The target was the biopolymer transporter ExbD from Zunongwangia.

Target sequence: MGINAQSSIENNNVFYLNVFINANKTIYVEEEKTSFQDVQNQVTKMLRKQPFKLDQQIIFRIFGDKDLDMGYIIDVNAEMRKAIQENIKTERYLLETKKLNIDGQNWFQKIDLKALKQ

Starting antibody Fv, with heavy and light chains each numbered sequentially: VH: EVQLVESGGGLVQPGRSLKLSCLASGSTSSIGQMKWIRQAPGKGLEWVASIYRDTGNTYYADTVKGRFTISRDNARNTLYLQMTSLRSEDTALYYCAAEPSPAYLEAIYFWGPGTVVTVSS VL: EIVLTQSPTTMAASPGEKVTLNCLASSSVDIITWYQQKSGASPKLWIYGTSNLASGVPNRFSGSGSGTSYSLAISSMEAEDVATYYCLHDLNGNTGTFGAGTKLELK

The predicted pose of the binder on its target:
């Protein structure tokens, strides 16, 4: 059961960029349904909306259905990394999207991030 | 705070080479990308070349591609621009400039005072 | 290649006047960044990401636009605003093209 809001856990120097991949390989960059071919451009757009902050760390978080082929998750992450030429920490979380009733719309609000970090 | 100081400018003949240096000091670990930007006398700004800190990838304006090479010595905190086959239209004040991390915003926050390159017979 | 056309080339404004400087891109771009350069000085970052003021920029400045049409505005001209303003097109953070600049003078 997810209770985390996108804005509720961030420290001042870290910006999290969150991506969801459902069991059908549908990708959401934040709230935007995004084709694989558009992942780089969509991540770029999301990064550029942020106010400038000196020494800001960027962390990618990828939330994928547990039954996804790991190669697909790796390929999506590779597309995300093309959007920025800095060393980017990536956190990866696997979830049972059917069991949690997560399909894509408002997906981040449905995730219990603390439970997933166990 | 970051400070940038360029050096190596001078008067050279067309067809010759010149290497510019830019020493970065202060909180240099915050720099995500460095650039050379030039300004011809009485003219506007022109981006010349960029290099990213983490990947080392380099990018060049079409006007200098094949003639100029940007490089960086991270241990010395020094940026270089090797210029070859110089032309009169390369005459300019050359700025060393830097974008702090994260370097995806084109927020060129740090600028040096520039070093003058004059290409003339 | 994207070409940025700044207009007007030169503008004069009295203290207190509203000022608008324009930057027109030859095709659609996602953001425009602005730089201020005073005579004899290095450029300074002024507005980034189209509308965000850089550190130390007075609140009388603003940036706006989308697609091909972008602007920098000053709600009330002050003598310290005399400078040349350059817009910069951002090619996904890898390369850039400057406009030719607008010289803002005090009337």
């Amino acid at each position: 059961m997810g209770i985390n809001a996108q804005s509720s856990i961030e420290n001042n120097n870290v910006f999290y960029l969150n991506v969801f991949i459902n069991a059908n390989k549908t990708i959401y960059v934040e709230e935007e349904k995004t084709s694989f071919q558009d992942v780089q451009n969509q991540v770029t757009k999301m990064l550029r909306k942020q106010p400038f902050k000196l020494d800001q760390q960027i962390i990618f978080r990828i939330f994928g259905d547990k039954d996804l082929d790991m190669g697909y998750i790796i390929d999506v992450n590779a597309e995300m990394r093309k959007a920025i030429q800095e060393n980017i920490k990536t956190e990866r979380y696997l979830l049972e999207t059917k069991k949690l009733n997560i399909d894509g719309q408002n997906w981040f609000q449905k995730i219990d991030l603390k439970a997933l970090k166990q | 705070e970051v400070q940038l100081v360029e050096s190596g400018g001078g008067l050279v003949q067309p067809g010759r080479s010149l290497k510019l240096s830019c020493l970065a000091s202060g909180s240099t670990s915050s720099i995500g990308q460095m650039k050379w930007i030039r300004q011809a006398p009485g003219k506007g700004l022109e981006w010349v070349a960029s290099i990213y800190r983490d990947t080392g990838n380099t990018y060049y304006a079409d006007t200098v591609k094949g003639r100029f090479t940007i490089s960086r010595d991270n241990a010395r905190n020094t940026l270089y621009l090797q210029m070859t086959s110089l032309r009169s239209e390369d005459t300019a004040l050359y700025y060393c400039a830097a974008e702090p991390s994260p370097a995806y915003l084109e927020a060129i926050y740090f600028w040096g005072p520039g070093t003058v390159v004059t290409v003339s017979s | 290649e994207i070409v940025l056309t700044q207009s007007p080339t030169t503008m004069a404004a009295s203290p207190g006047e509203k000022v608008t400087l324009n930057c027109l891109a030859s095709s659609s771009v996602d953001i425009i960044t602005w730089y201020q350069q005073k005579s004899g000085a290095s450029p300074k970052l002024w507005i980034y990401g189209t509308s965000n003021l850089a550190s130390g920029v007075p609140n009388r400045f603003s940036g706006s636009g989308s697609g091909t049409s972008y602007s920098l505005a000053i709600s009330s001209m002050e003598a310290e605003d005399v400078a040349t303003y350059y817009c910069l097109h951002d090619l996904n953070g890898n390369t850039g093209t400057f406009g030719a600049g607008t010289k803002l003078e005090l009337k």

Structures and outcomes alike came from computer prediction, and nothing was measured in an assay.

The mutant heavy P102M was classified as affinity-enhancing in the prediction and became the incumbent. In CDR-H3, the proline had rested against target I58 alone. Methionine also reached target Q56, E86 and I88, and its backbone hydrogen-bonded to E86, although heavy A103 lost its own bond there. Heavy R53 gained a salt bridge to E86. A longer, flexible side chain probably filled this partly hydrophobic patch better.

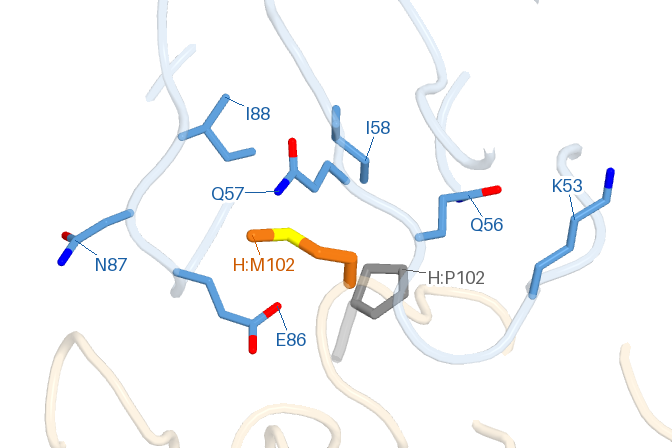
Heavy P102M near target Q56, I58, E86 and I88, with the old side chain gray, the new one orange and target residues blue. The close-ups each come from a single predicted structure, whose polar contacts are dashed; the discussion ignores those that don't recur across predictions.

Once heavy A103S was made, the binder was predicted to grip the target far more tightly, and this mutant took over as incumbent. The CDR-H3 alanine had lain against target F52, whereas serine only grazed target Q50 and E86. Its neighbor, heavy Y104, gained hydrogen bonds to target Q50 and the backbone of Q85 and E86. The benefit may therefore have come from how the loop settled.

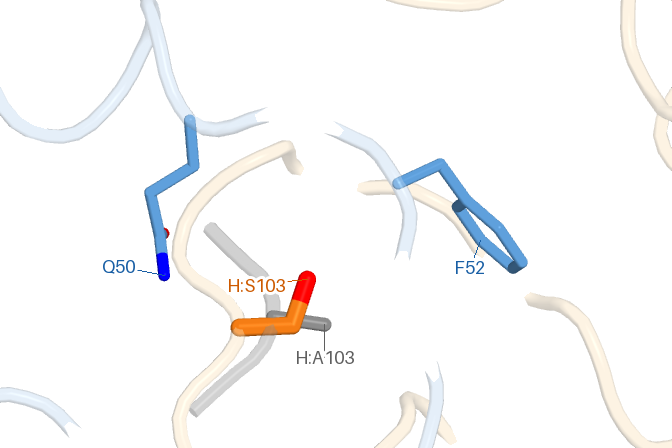
Heavy A103S beside target Q50 and F52.

What heavy M102P + heavy Y104H + light Y48T did to predicted binding was weaken it. Proline gave up methionine's contacts with target E86 and I88. Histidine, smaller than the CDR-H3 tyrosine, stayed against target L47 and I84 but lost I58 and the bonds to Q85 and E86. Light framework position 48 touched target F52 with either side chain. Thinner packing by CDR-H3 was a plausible cause, though the mutations were not separated.

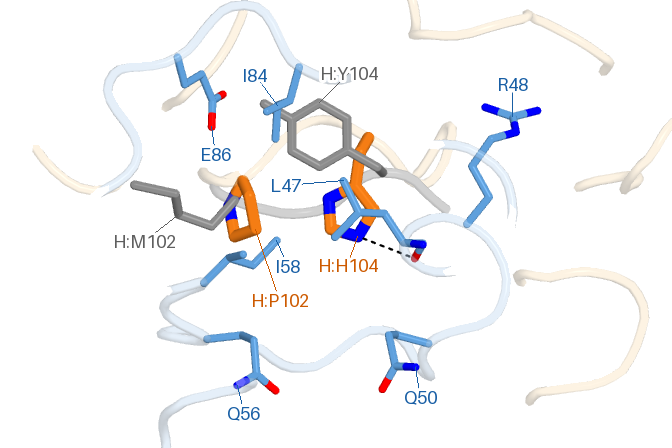
Heavy Y104H and heavy M102P among target L47, R48, Q56, I58, I84 and E86.

Given heavy Y52F + heavy E99L + light Y48T, the model expected improved binding, and all three were carried into the new incumbent. Heavy position 52, in CDR-H2, still lay against target Q85, and light position 48 against target F52. Heavy position 99, in CDR-H3, had no lasting contact before or after. Elsewhere, heavy A107 met target F52, and the backbones of heavy Y104 and light D90 bonded to target R48. The gain looked indirect and could not be assigned to one mutation.

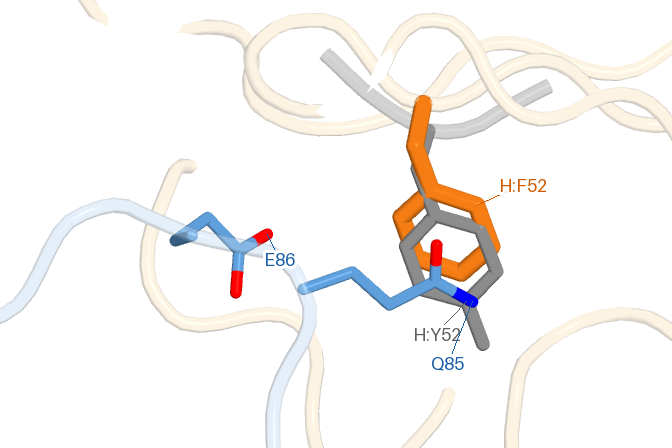
Heavy Y52F next to target Q85 and E86.

The heavy F52L mutant was predicted to be strongly affinity-reducing. Leucine still touched target Q85, but nearby heavy T55 lost both its packing and its hydrogen bond there, and heavy M102 left target I88. A flat aromatic ring may have held Q85 in place for the polar residues of CDR-H2 in a way that a branched side chain could not.

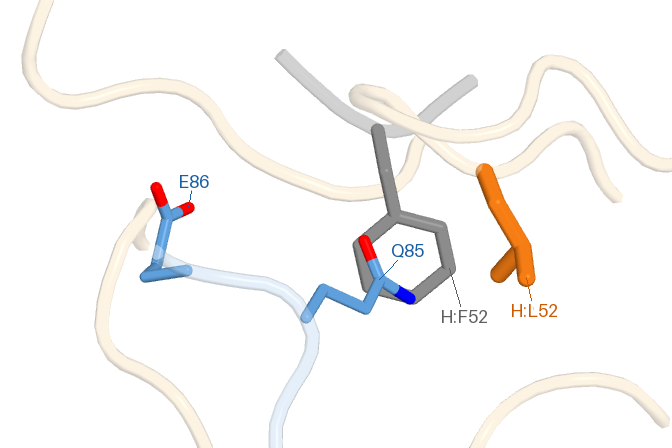
Heavy F52L next to target Q85 and E86.

With heavy S27M, the modelled grip was about as tight as the incumbent's, and the mutation was not kept. Neither serine nor methionine made sustained contact from this CDR-H1 position, so the added hydrophobic bulk apparently had nothing to engage.

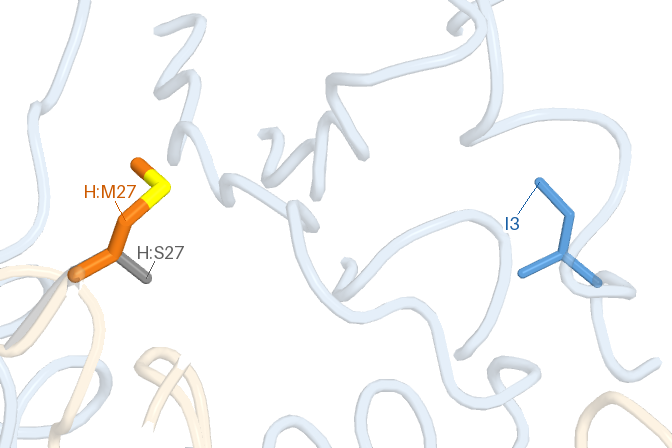
Heavy S27M with target I3.

The effect of heavy F52Y + heavy D54N + heavy S103A was to weaken predicted binding greatly. Tyrosine kept the contact with target Q85. In CDR-H2, aspartate had nestled against target E86 and N87 and bonded to the N87 backbone, while asparagine held only a hydrogen bond to E86. Heavy S103, which bonded to target E86 in the incumbent, became an alanine that merely brushed target L47, I58 and I84. Undoing the earlier serine gain probably contributed, but the shares were unresolved.

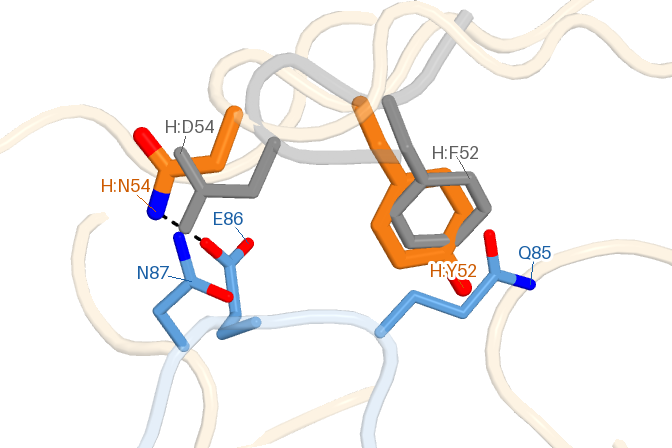
Heavy D54N and heavy F52Y beside target Q85, E86 and N87.

For heavy P100F, the model expected diminished binding. Phenylalanine touched the same target residues as the CDR-H3 proline, F52 and L54. However, heavy L105 and A107 lost target F52, and heavy Y109 lost target L54. The compact proline seemed to shape the loop so that several side chains could share this hydrophobic pair.

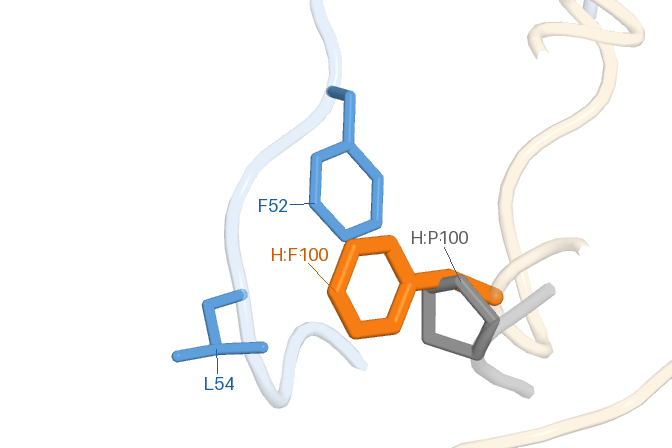
Heavy P100F against target F52 and L54.

Heavy M102W was classified as strongly affinity-reducing in the computation. Methionine had spanned target Q56, Q57, I58 and I88. Tryptophan kept Q56 and I58 and bonded to the Q56 backbone, but let go of Q57 and I88. As with proline, I88 went uncovered, suggesting that the site rewarded flexible reach more than bulk.

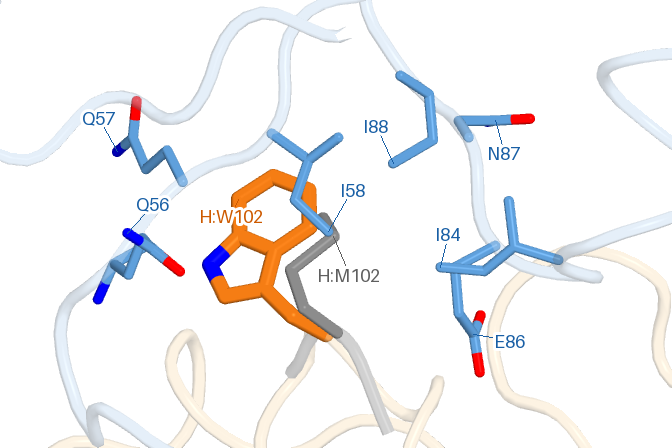
Heavy M102W among target Q56, Q57, I58 and I88.

Once heavy Y104F + heavy A107R + heavy Y109E were made, the binder was predicted to hold the target far more loosely. Of these CDR-H3 changes, phenylalanine preserved much of the tyrosine's packing, including target L47, I58 and I84. Arginine lost alanine's contact with target F52 and only skimmed L54, glutamate lost both, and the binder shifted on the target. Placing charges at a hydrophobic patch was the likeliest problem, although no mutation was tested alone.

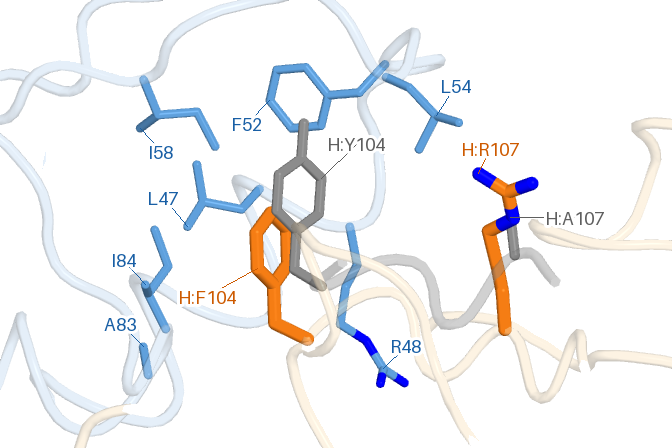
Heavy Y104F and heavy A107R with target L47, R48, F52, L54, I58 and I84.

Heavy G32D left predicted binding essentially as it was, and the incumbent stayed. The CDR-H1 glycine had hardly reached target E86, while aspartate pressed against it, bringing like charges together. Heavy S101 gained bonds to the backbone of target K53 and D55, but heavy M102 lost target I58 and I88. These gains and losses may have cancelled.

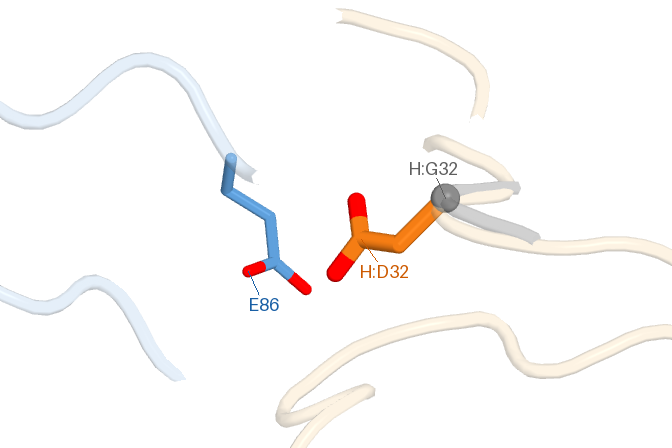
Heavy G32D beside target E86.

Given heavy F52E + heavy P100W + heavy F110L, the model expected greatly diminished binding. Glutamate lost the ring's contact with target Q85. In CDR-H3, tryptophan kept target F52 but not L54, and leucine also lost L54. The binder moved, and heavy D54 came away from target E86 and N87. Two separate parts of the interface suffered together, so the blame could not be divided.

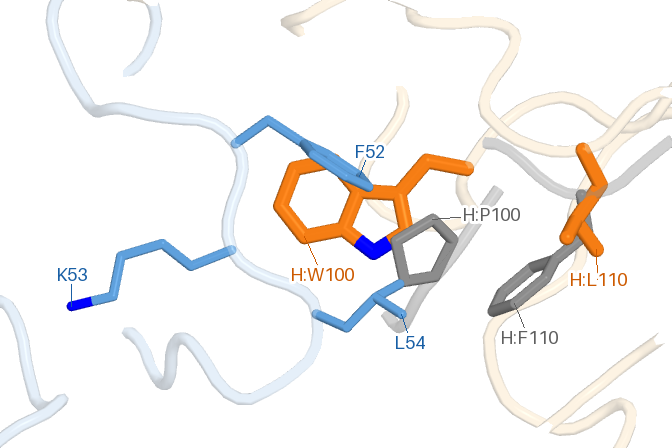
Heavy P100W and heavy F110L near target F52, K53 and L54.

The mutant light N92D came out as affinity-reducing in the prediction. The CDR-L3 asparagine had only just touched target A83 and Q85, and aspartate made no stable contact. Heavy E106 gained a salt bridge to target R48, while heavy Y104 lost its backbone bond to it. The added charge may have disturbed the arrangement around R48, but the contacts did not clearly explain the loss.

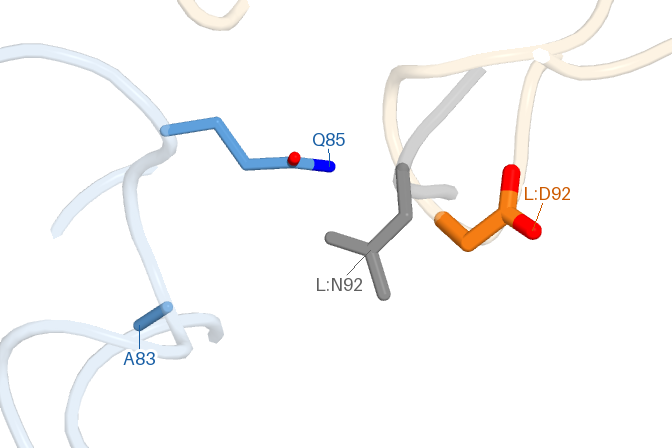
Light N92D near target A83 and Q85.

With heavy S27G + heavy T55Y + light I31Y, the computed grip was much looser than the incumbent's. Heavy position 27 remained out of contact. In CDR-H2, tyrosine spread over target Q85, E86 and N87 but lacked threonine's hydrogen bond to Q85. The CDR-L1 tyrosine lay against target R48 as isoleucine had, yet heavy Y104 and light D90 lost their backbone bonds to R48. Either large ring may have displaced well-placed polar contacts.

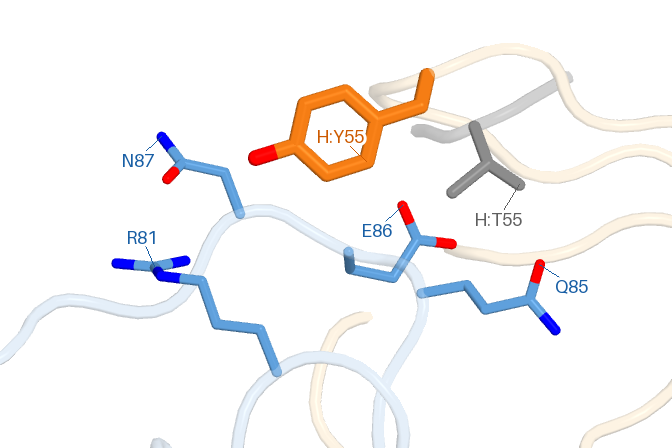
Heavy T55Y with target R81, Q85, E86 and N87.

Heavy L105Q made little difference to predicted binding and was not adopted. The CDR-H3 leucine had packed against target R48 and F52. Glutamine lay against target R48 and P51 and hydrogen-bonded to the backbone of R48, Q50 and F52. Polar bonds apparently compensated for lost hydrophobic contact.

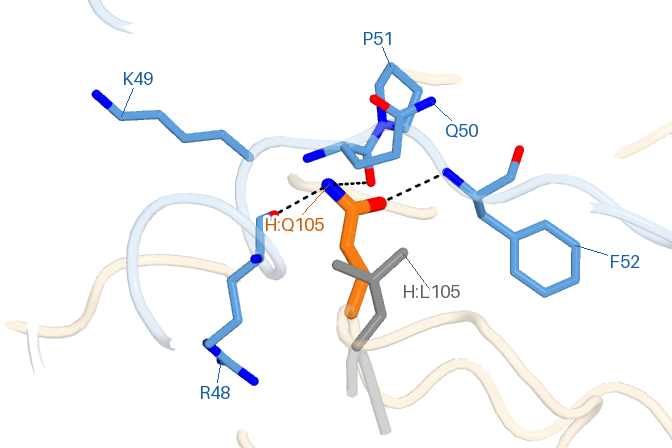
Heavy L105Q beside target R48, Q50, P51 and F52.

The best design overall carried heavy Y52F + heavy E99L + heavy P102M + heavy A103S + light Y48T. It was predicted to bind far better than the starting antibody, with moderate confidence in the modelled interface.

Final sequence: VH: EVQLVESGGGLVQPGRSLKLSCLASGSTSSIGQMKWIRQAPGKGLEWVASIFRDTGNTYYADTVKGRFTISRDNARNTLYLQMTSLRSEDTALYYCAALPSMSYLEAIYFWGPGTVVTVSS VL: EIVLTQSPTTMAASPGEKVTLNCLASSSVDIITWYQQKSGASPKLWITGTSNLASGVPNRFSGSGSGTSYSLAISSMEAEDVATYYCLHDLNGNTGTFGAGTKLELK

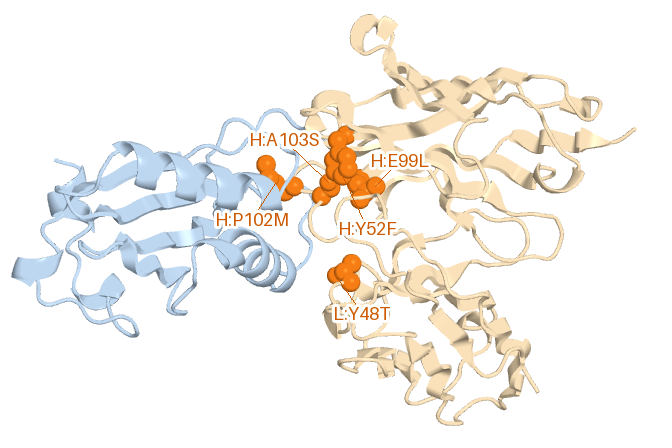
The final complex, with the target pale blue, the binder pale orange and side chains that differ from the start as orange spheres.

The predictions favored a CDR-H3 that covered the target's hydrophobic surfaces. That meant flexible methionine at heavy 102 across target I58 and I88, and a large aromatic at heavy 104 against target L47, I58 and I84. Around target F52 and L54, they favored compact proline at heavy 100 together with heavy A107, Y109 and F110. Heavy 105 accepted either leucine or glutamine.

On the target's Q85 to N87 loop, the predictions favored an aromatic at heavy 52, small hydrogen-bonding residues at heavy 54 and 55, and serine at heavy 103. Heavy N57 and Y59 also bonded to target Q85, and light D30 formed a salt bridge with target R48, though none of these was varied.

The changes to avoid were bulky rings at heavy 100 or 102, leucine at heavy 52 and aspartate at light 92. Charges facing target F52 and L54, and tyrosines at heavy 55 and light 31, were also disfavored, but on evidence from combined mutants only.